Student: The target is a bacterial YlbF family regulator.

Its sequence is: MPGRAGLAPRCSADGASEETVTDGTIKEGEALKAAREFAEALAETEEYQAFERAQVALQRDGAAQEAIRAFQERQQALGWELRFGIASDEDRAALQQLERAMLAVPSVQAYLEAQERLSRLCGELATLISETIGLSFVAGCGPGCACG

The starting minibinder is: STPKEKLKKAAKDLAKAFVKLVKNLSGGSSSDDVKELIKNFKEFVKLLIIGAIDGDEEAAEKALEEFEKLV

Predicted structure:
């Protein structure tokens, strides 16, 4: 099983610590628990799992890794010239050729497509969270605040 | 239930938990202070999601801890 099996080695899943001694941490614990439940639910989505599979496939594709390295090295070598808009036409064309070669690799294409799908899902979630925050504040208003 | 339906419910529950935290911390606060806290929370959610995308759960938890220090 690629993906999660290659993540950081967690020798102990939970260091059971008794940090519930003070009452002041109860509300903060609820927020952290909700954040964990959110992250776990995100991990169950096809968008996230497809991204994980694509990431592993990209890491294992030597041709993809070489193409990425070649592009990034040239981009870094031109960093000054690109930032100030003084890169020559030849330098820009060479960088574009390396970019096209990288983007032609199927594992790179799959990774970028999966990343875009996951990014769109995350954008939808950010919108939903923002709307929910607004509604939760208004809901304390009562009937006179006819908020939709 | 579909995984996306569970995710949307978890997102709503997270937002509601955040509102409770904000109300606890800001009692009687100005609307500008509340707007700043909401903006910081949205940025925290982005960092949490970015950590999930990279598959680094520790980075996501550190982002939450940093947000808690700001409030």
């Amino acid at each position: 099983m690629p993906g999660r099996a290659g993540l950081a080695p967690r020798c102990s899943a939970d260091g059971a610590s008794e940090e519930t001694v003070t009452d002041g941490t109860i509300k903060e614990g609820e927020a952290l628990k909700a954040a964990r439940e959110f992250a776990e639910a995100l991990a169950e989505t096809e968008e996230y799992q497809a991204f994980e599979r694509a990431q592993v496939a990209l890491q294992r594709d030597g041709a993809a890794q070489e193409a990425i390295r070649a592009f990034q090295e040239r981009q870094q070598a031109l960093g000054w010239e690109l930032r100030f808009g003084i890169a020559s036409d030849e330098d820009r064309a060479a960088l574009q050729q390396l970019e096209r070669a990288m983007l032609a690799v199927p594992s790179v294409q799959a990774y970028l497509e999966a990343q875009e799908r996951l990014s769109r899902l995350c954008g939808e979630l950010a919108t939903l969270i923002s709307e929910t925050i607004g509604l939760s504040f208004v809901a304390g208003c009562g009937p006179g605040c006819a908020c939709g | 239930s579909t995984p996306k339906e569970k995710l949307k419910k978890a997102a709503k529950d997270l937002a509601k938990a955040f509102v409770k935290l904000v109300k606890n911390l800001s009692g009687g606060s100005s609307s500008d202070d509340v707007k700043e806290l909401i903006k910081n929370f949205k940025e925290f959610v982005k960092l949490l999601i970015i950590g999930a995308i990279d598959g680094d759960e520790e980075a996501a938890e550190k982002a939450l801890e940093e947000f808690e220090k700001l409030v």

Tutor: All the structures and binding effects we discuss are predicted, not measured.

Student: Is binding lost when the binder's lysine 8 goes to arginine, leucine 14 to asparagine and leucine 48 to methionine?

Tutor: Yes, predicted binding declines sharply. In the parent, our best design so far, Lys8 touches target Leu128, Leu48 meets target Phe38, and Leu14 covers target Ala34, Ala35 and Phe38. The mutant has no reliable placement. Burying polar asparagine in that greasy patch may be costly, but the swaps aren't separated.

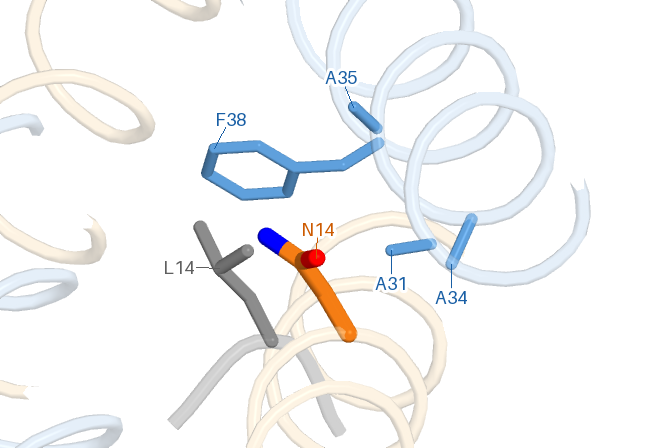
Leucine 14 to asparagine, with the old side chain gray, the new one orange, and target Ala31, Ala34, Ala35 and Phe38 blue. Dashes in these pictures mark polar contacts in a single prediction; the text follows the consensus of the predictions, so the two can differ.

Student: Is valine 19 to isoleucine likely to make the binder stickier?

Tutor: No, predicted binding is about unchanged, so the parent stays. The slightly larger side chain still rests on target Ile133 and Ser136 but leaves Phe137.

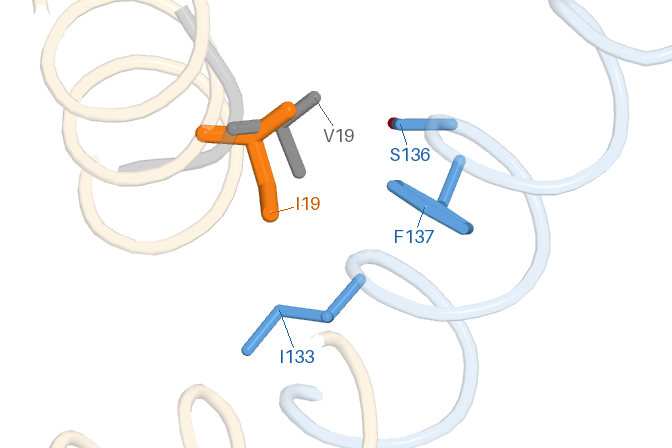
Valine 19 to isoleucine, beside target Ile133, Ser136 and Phe137.

Student: Do leucine 7 to alanine, valine 19 to isoleucine and isoleucine 49 to phenylalanine strengthen or weaken the complex?

Tutor: They strengthen the modelled complex, and this mutant becomes the parent. In the first helix, Ala7 retains only target Ala41 from leucine's broad patch, while Ile19 adds target Thr132. In the second, Phe49 keeps target Phe38 and Cys122 and adds Leu42, Leu125 and Ala126. The ring may fill space that Leu7 vacates, though no swap earns the credit alone.

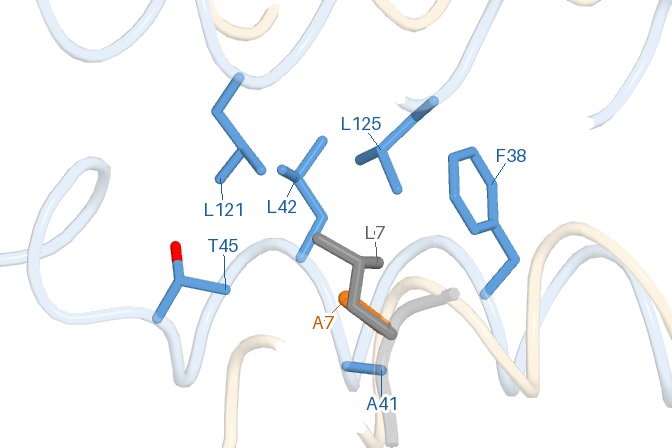
Leucine 7 to alanine, with target Phe38, Ala41, Leu42, Thr45, Leu121 and Leu125.

Student: Do proline 3 to arginine, lysine 6 to glutamine and phenylalanine 41 to tyrosine leave affinity intact?

Tutor: No, predicted affinity drops steeply, with no convincing bound arrangement. The parent's Pro3 touches target Glu44, Lys6 grazes target Ala41, and Phe41 lies against target Ile129 and Ile133. Tyrosine's hydroxyl might lack a partner among those hydrocarbons.

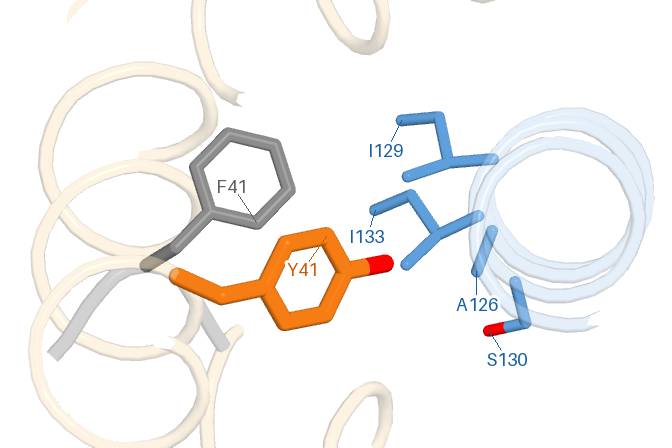
Phenylalanine 41 to tyrosine, overlaid on the parent's pose near target Ala126, Ile129, Ser130 and Ile133.

Student: Is binding lost with alanine 15 to phenylalanine, phenylalanine 18 to histidine and isoleucine 53 to lysine?

Tutor: Yes, computed binding falls greatly, and the docking becomes uncertain. In the parent, Ala15 fits against target Ile129 and Thr132, Phe18 against target Ile133, and Ile53 against target Gln115, Ser119 and Cys122. Crowding at 15 and added polarity at the others could all contribute.

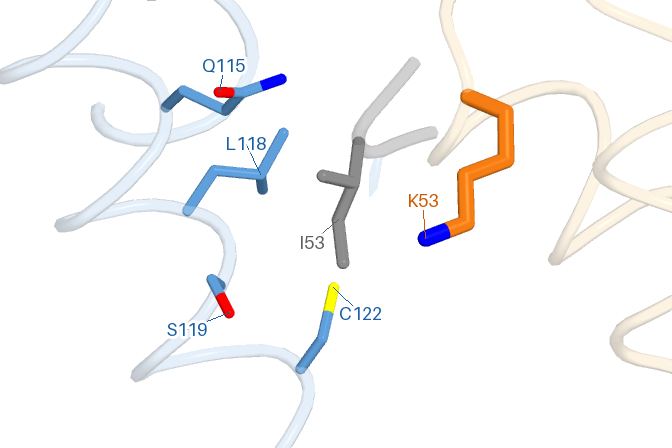
Isoleucine 53 to lysine, overlaid on the parent's pose near target Gln115, Leu118, Ser119 and Cys122.

Student: Are alanine 11 to isoleucine, phenylalanine 18 to methionine and alanine 52 to aspartate likely to make it stickier?

Tutor: No, it's predicted to be far less sticky, without a dependable pose. The parent's Ala11 nestles against target Phe38 and Ile129, where isoleucine may not fit. Phe18's contact with target Ile133 and Ala52's with target Tyr48 could suffer too.

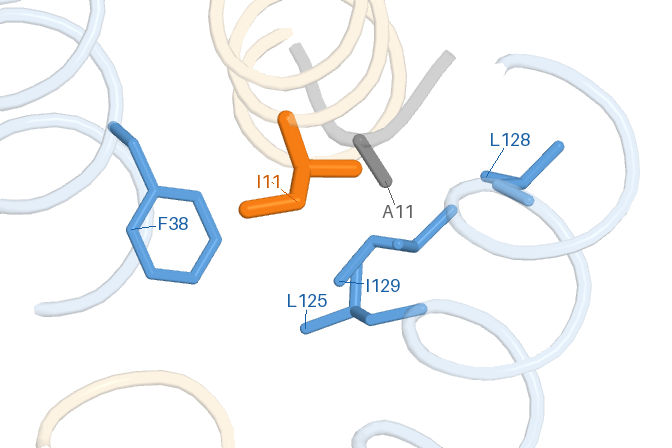
Alanine 11 to isoleucine, among target Phe38, Leu125, Leu128 and Ile129.

Student: Do phenylalanine 41 to leucine, phenylalanine 49 to leucine and valine 71 to isoleucine strengthen or weaken the complex?

Tutor: They weaken it greatly in the prediction. Leu41 keeps target Ile133 but loses Ile129, and Leu49 gives up target Leu42, Leu125 and Ala126. Position 71 touches target Glu28 either way. Shrinking both rings together probably leaves the interface underfilled.

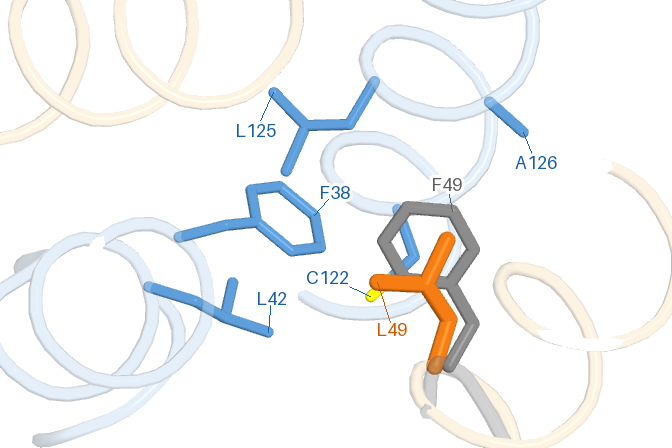
Phenylalanine 49 to leucine, with target Phe38, Leu42, Cys122, Leu125 and Ala126.

Student: Does affinity survive alanine 11 to threonine, phenylalanine 49 to methionine and phenylalanine 67 to glutamine?

Tutor: No, expected affinity drops a long way. Thr11 adds target Leu125, but Met49 loses target Leu42 and Ala126. In the third helix, Gln67 abandons the ring's contacts with target Ala31, Leu32 and Ala35. The lost nonpolar coverage plausibly outweighs the gains.

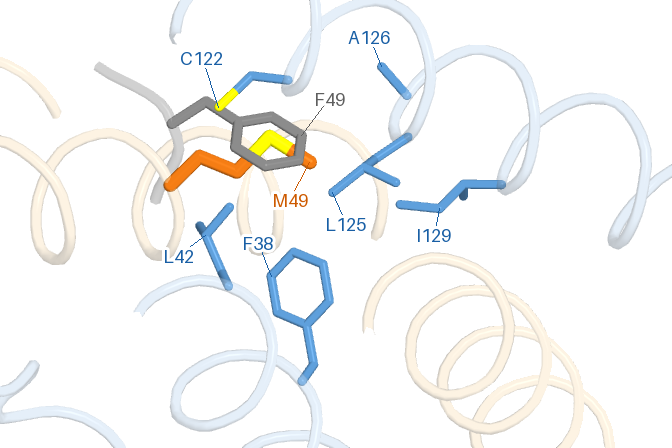
Phenylalanine 49 to methionine, with the parent overlaid on the new pose near target Phe38, Leu42, Cys122 and Leu125.

Student: Is binding lost with leucine 14 to tryptophan, alanine 15 to phenylalanine and phenylalanine 18 to tryptophan?

Tutor: Yes, modelled binding declines severely, and no trustworthy complex emerges. The original side chains already meet target Ala34, Ala35, Phe38, Ile129, Thr132 and Ile133, so enlarging all three may hold the helices apart.

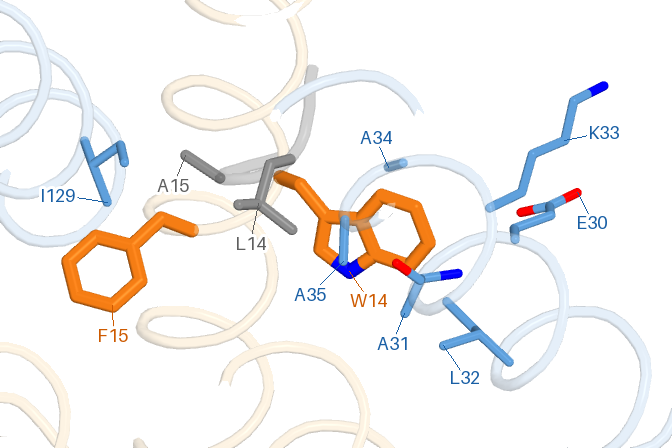
Leucine 14 to tryptophan and alanine 15 to phenylalanine, overlaid on the parent's pose near target Ala31, Ala34, Ala35 and Ile129.

Student: Should alanine 7 to leucine, leucine 14 to phenylalanine and isoleucine 53 to glycine make it stickier?

Tutor: No, it's computed to be much less sticky, with no settled placement. The parent's Ala7 touches target Ala41; leucine fits there in the starting design but might now compete with Phe49. Phe14 could crowd target Ala34 and Ala35, while glycine removes the side chain facing target Ser119 and Cys122.

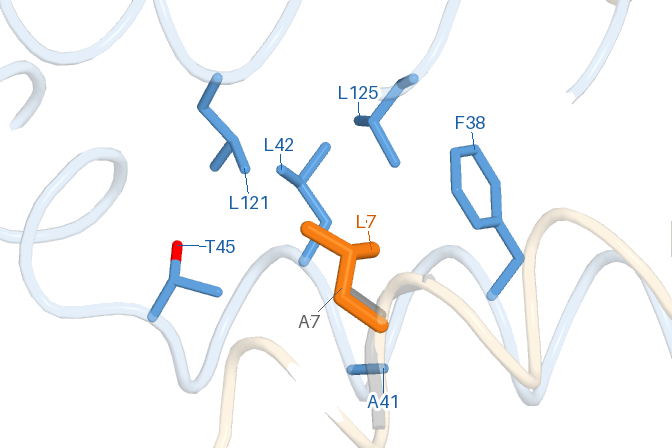
Alanine 7 to leucine, with target Phe38, Ala41, Leu42 and Leu125.

Student: Does leucine 48 to phenylalanine strengthen or weaken the complex?

Tutor: It strengthens the predicted complex greatly, giving us a new parent. Leu48 reaches only target Phe38, whereas Phe48 also reaches Ala39 and Leu42 on that target helix. Although binder Phe49 loses target Leu42, this lone swap accounts for the gain, probably because a broad ring covers the hydrophobic surface better.

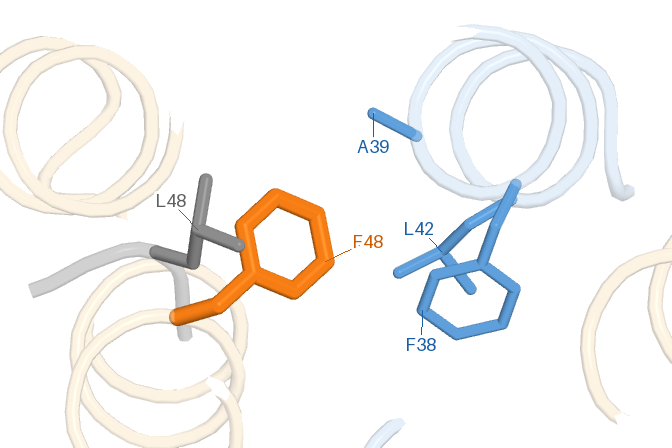
Leucine 48 to phenylalanine, against target Phe38, Ala39 and Leu42.

Student: Do lysine 42 to glutamate, phenylalanine 48 to leucine and leucine 64 to glutamate leave affinity intact?

Tutor: No, computed affinity drops heavily. Leu48 retreats to target Phe38 alone, Glu64 loses leucine's hold on target Ala35, and binder position 42 has no stable partner either way. Undoing Phe48 likely explains at least part of this.

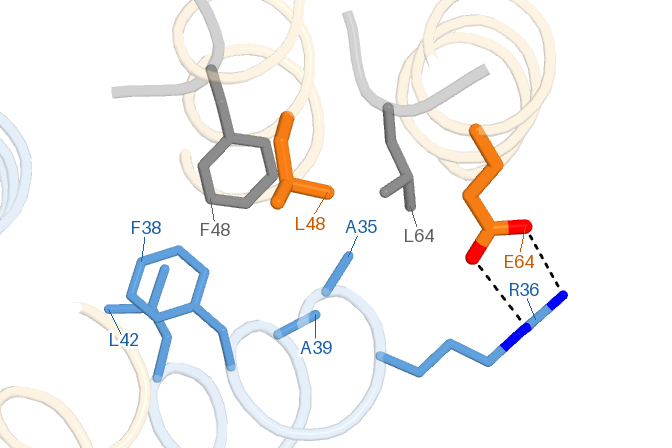
Phenylalanine 48 to leucine and leucine 64 to glutamate, with target Ala35, Arg36, Phe38, Ala39 and Leu42.

Student: Is binding lost with lysine 12 to glutamine, glutamate 65 to arginine and phenylalanine 67 to glycine?

Tutor: Yes, predicted binding declines sharply, and the binder shifts. Position 12 still touches target Leu128, and 65 still has no lasting contact. Gly67 loses target Ala35 and may loosen its own helix, making it the likeliest cause.

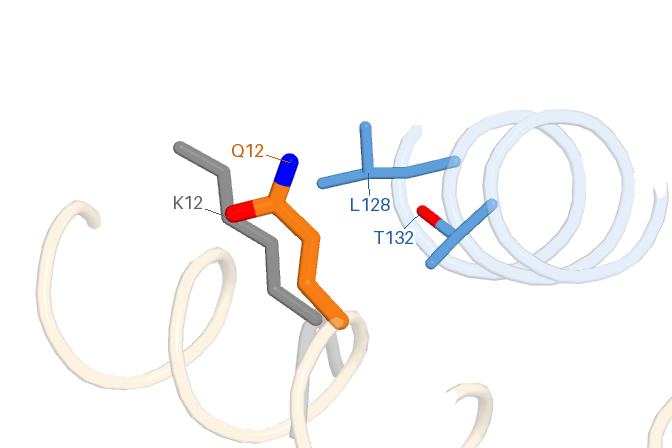
Lysine 12 to glutamine, with the parent overlaid on the new pose near target Leu128 and Thr132.

Student: Is alanine 15 to tyrosine likely to make it stickier?

Tutor: No, we expect it to be far less sticky. Ala15 sits against target Ile129, Thr132 and Ile133, while tyrosine meets Ile129 and Ser130. The binder's Phe18, Ile19 and Phe41 all lose target Ile133, suggesting that the bulky ring pries its neighbours away.

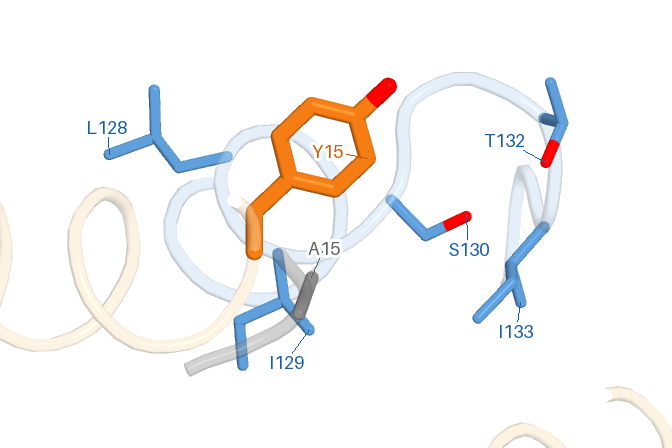
Alanine 15 to tyrosine, beside target Ile129, Ser130, Thr132 and Ile133.

Student: Do lysine 6 to isoleucine, phenylalanine 49 to leucine and glutamate 57 to lysine strengthen or weaken the complex?

Tutor: They strengthen it in the model, and all three carry forward. Glu57 lies near target Glu52, a like charge, whereas Lys57 forms a salt bridge with it, a plausible source of the gain. Position 6 still only brushes target Ala41. Leu49 loses target Leu125 but keeps Phe38, Cys122 and Ala126. Unlike the earlier Leu49 mutant, this one has rings at 41 and 48, which may make leucine sufficient.

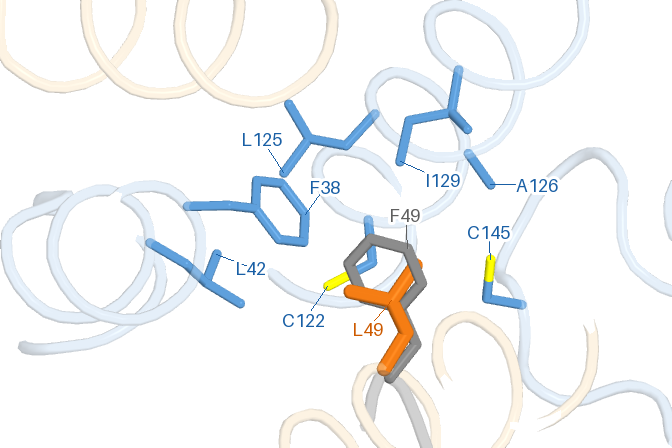
Phenylalanine 49 to leucine, among target Phe38, Cys122, Leu125 and Ala126.

Student: Do lysine 42 to arginine, aspartate 54 to glutamate and phenylalanine 67 to leucine leave affinity intact?

Tutor: Yes, predicted affinity is about the same, and we keep the parent. The first two swaps preserve charge at positions with little target contact. Leu67 only skims target Leu32 and Ala35, where the ring rests on Ala31 and Ala35, so staying hydrophobic may be enough there.

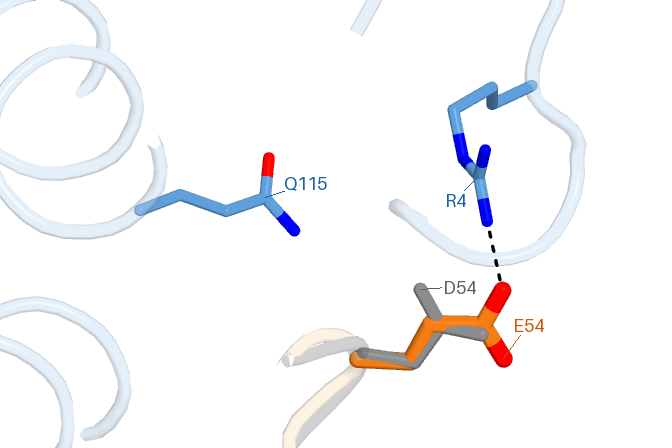
Aspartate 54 to glutamate, with the parent overlaid on the new pose near target Arg4 and Gln115.

Student: Is binding lost with lysine 4 to isoleucine, alanine 15 to tyrosine and valine 45 to alanine?

Tutor: Yes, computed binding declines greatly. Ile4 touches target Glu47 but cannot keep lysine's salt bridge, and Ala45 scarcely reaches valine's partner, target Ile129. Tyr15 again trades target Thr132 for Ser130, and its earlier effect alone suggests it could explain much of the loss.

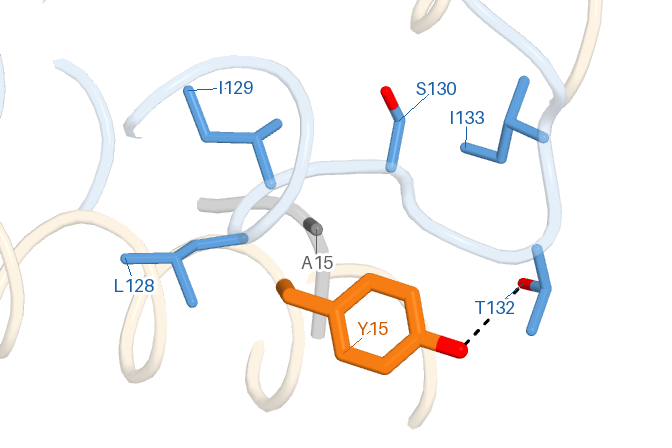
Alanine 15 to tyrosine, with target Leu128, Ile129, Ser130, Thr132 and Ile133.

Student: Is lysine 46 to asparagine likely to make it stickier?

Tutor: No, modelled binding is essentially unchanged, so the parent stands. Lys46 has no steady partner, and Asn46 merely grazes target Ala139.

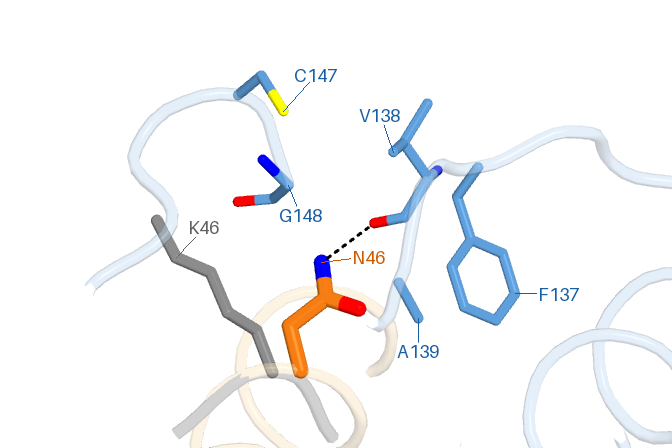
Lysine 46 to asparagine, near target Phe137, Val138 and Ala139.

Student: Which design is best overall?

Tutor: The current parent, predicted to bind far better than the start, with a confidently modelled interface. It carries Ile6, Ala7, Ile19, Phe48, Leu49 and Lys57.

Its sequence is: STPKEIAKKAAKDLAKAFIKLVKNLSGGSSSDDVKELIKNFKEFVKLFLIGAIDGDKEAAEKALEEFEKLV

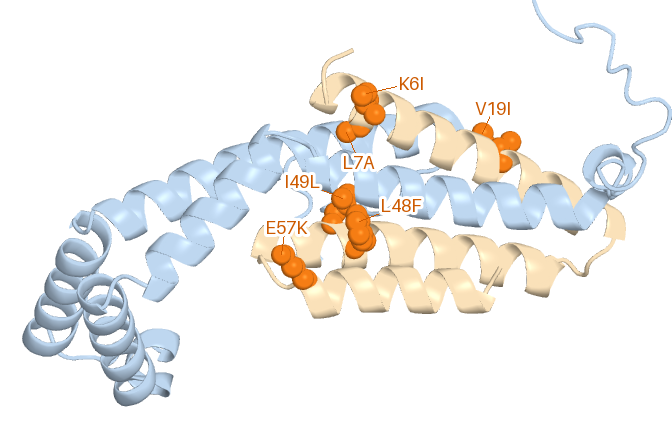
The final complex, with the target pale blue, the binder pale orange and side chains that differ from the start as orange spheres.

Student: What does this target want from a binder?

Tutor: The predictions favor a fitted hydrophobic face over target Phe38, Leu125, Ile129 and Ile133. Single swaps give the clearest lessons: phenylalanine at binder position 48 and small alanine at 15. Combined swaps suggest keeping Ala11 small and retaining nonpolar Leu14, Phe41, Val45, Ile53 and Leu64. Position 49 takes phenylalanine or leucine depending on its neighbours, and 67 accepts either.

Around that face, they favor opposite charges, pairing binder Lys4 with target Glu47 and binder Lys57 with target Glu52. They disfavor bulk at 15 and, less certainly, shrinking several core side chains together or replacing hydrophobic contacts with polar residues or glycine.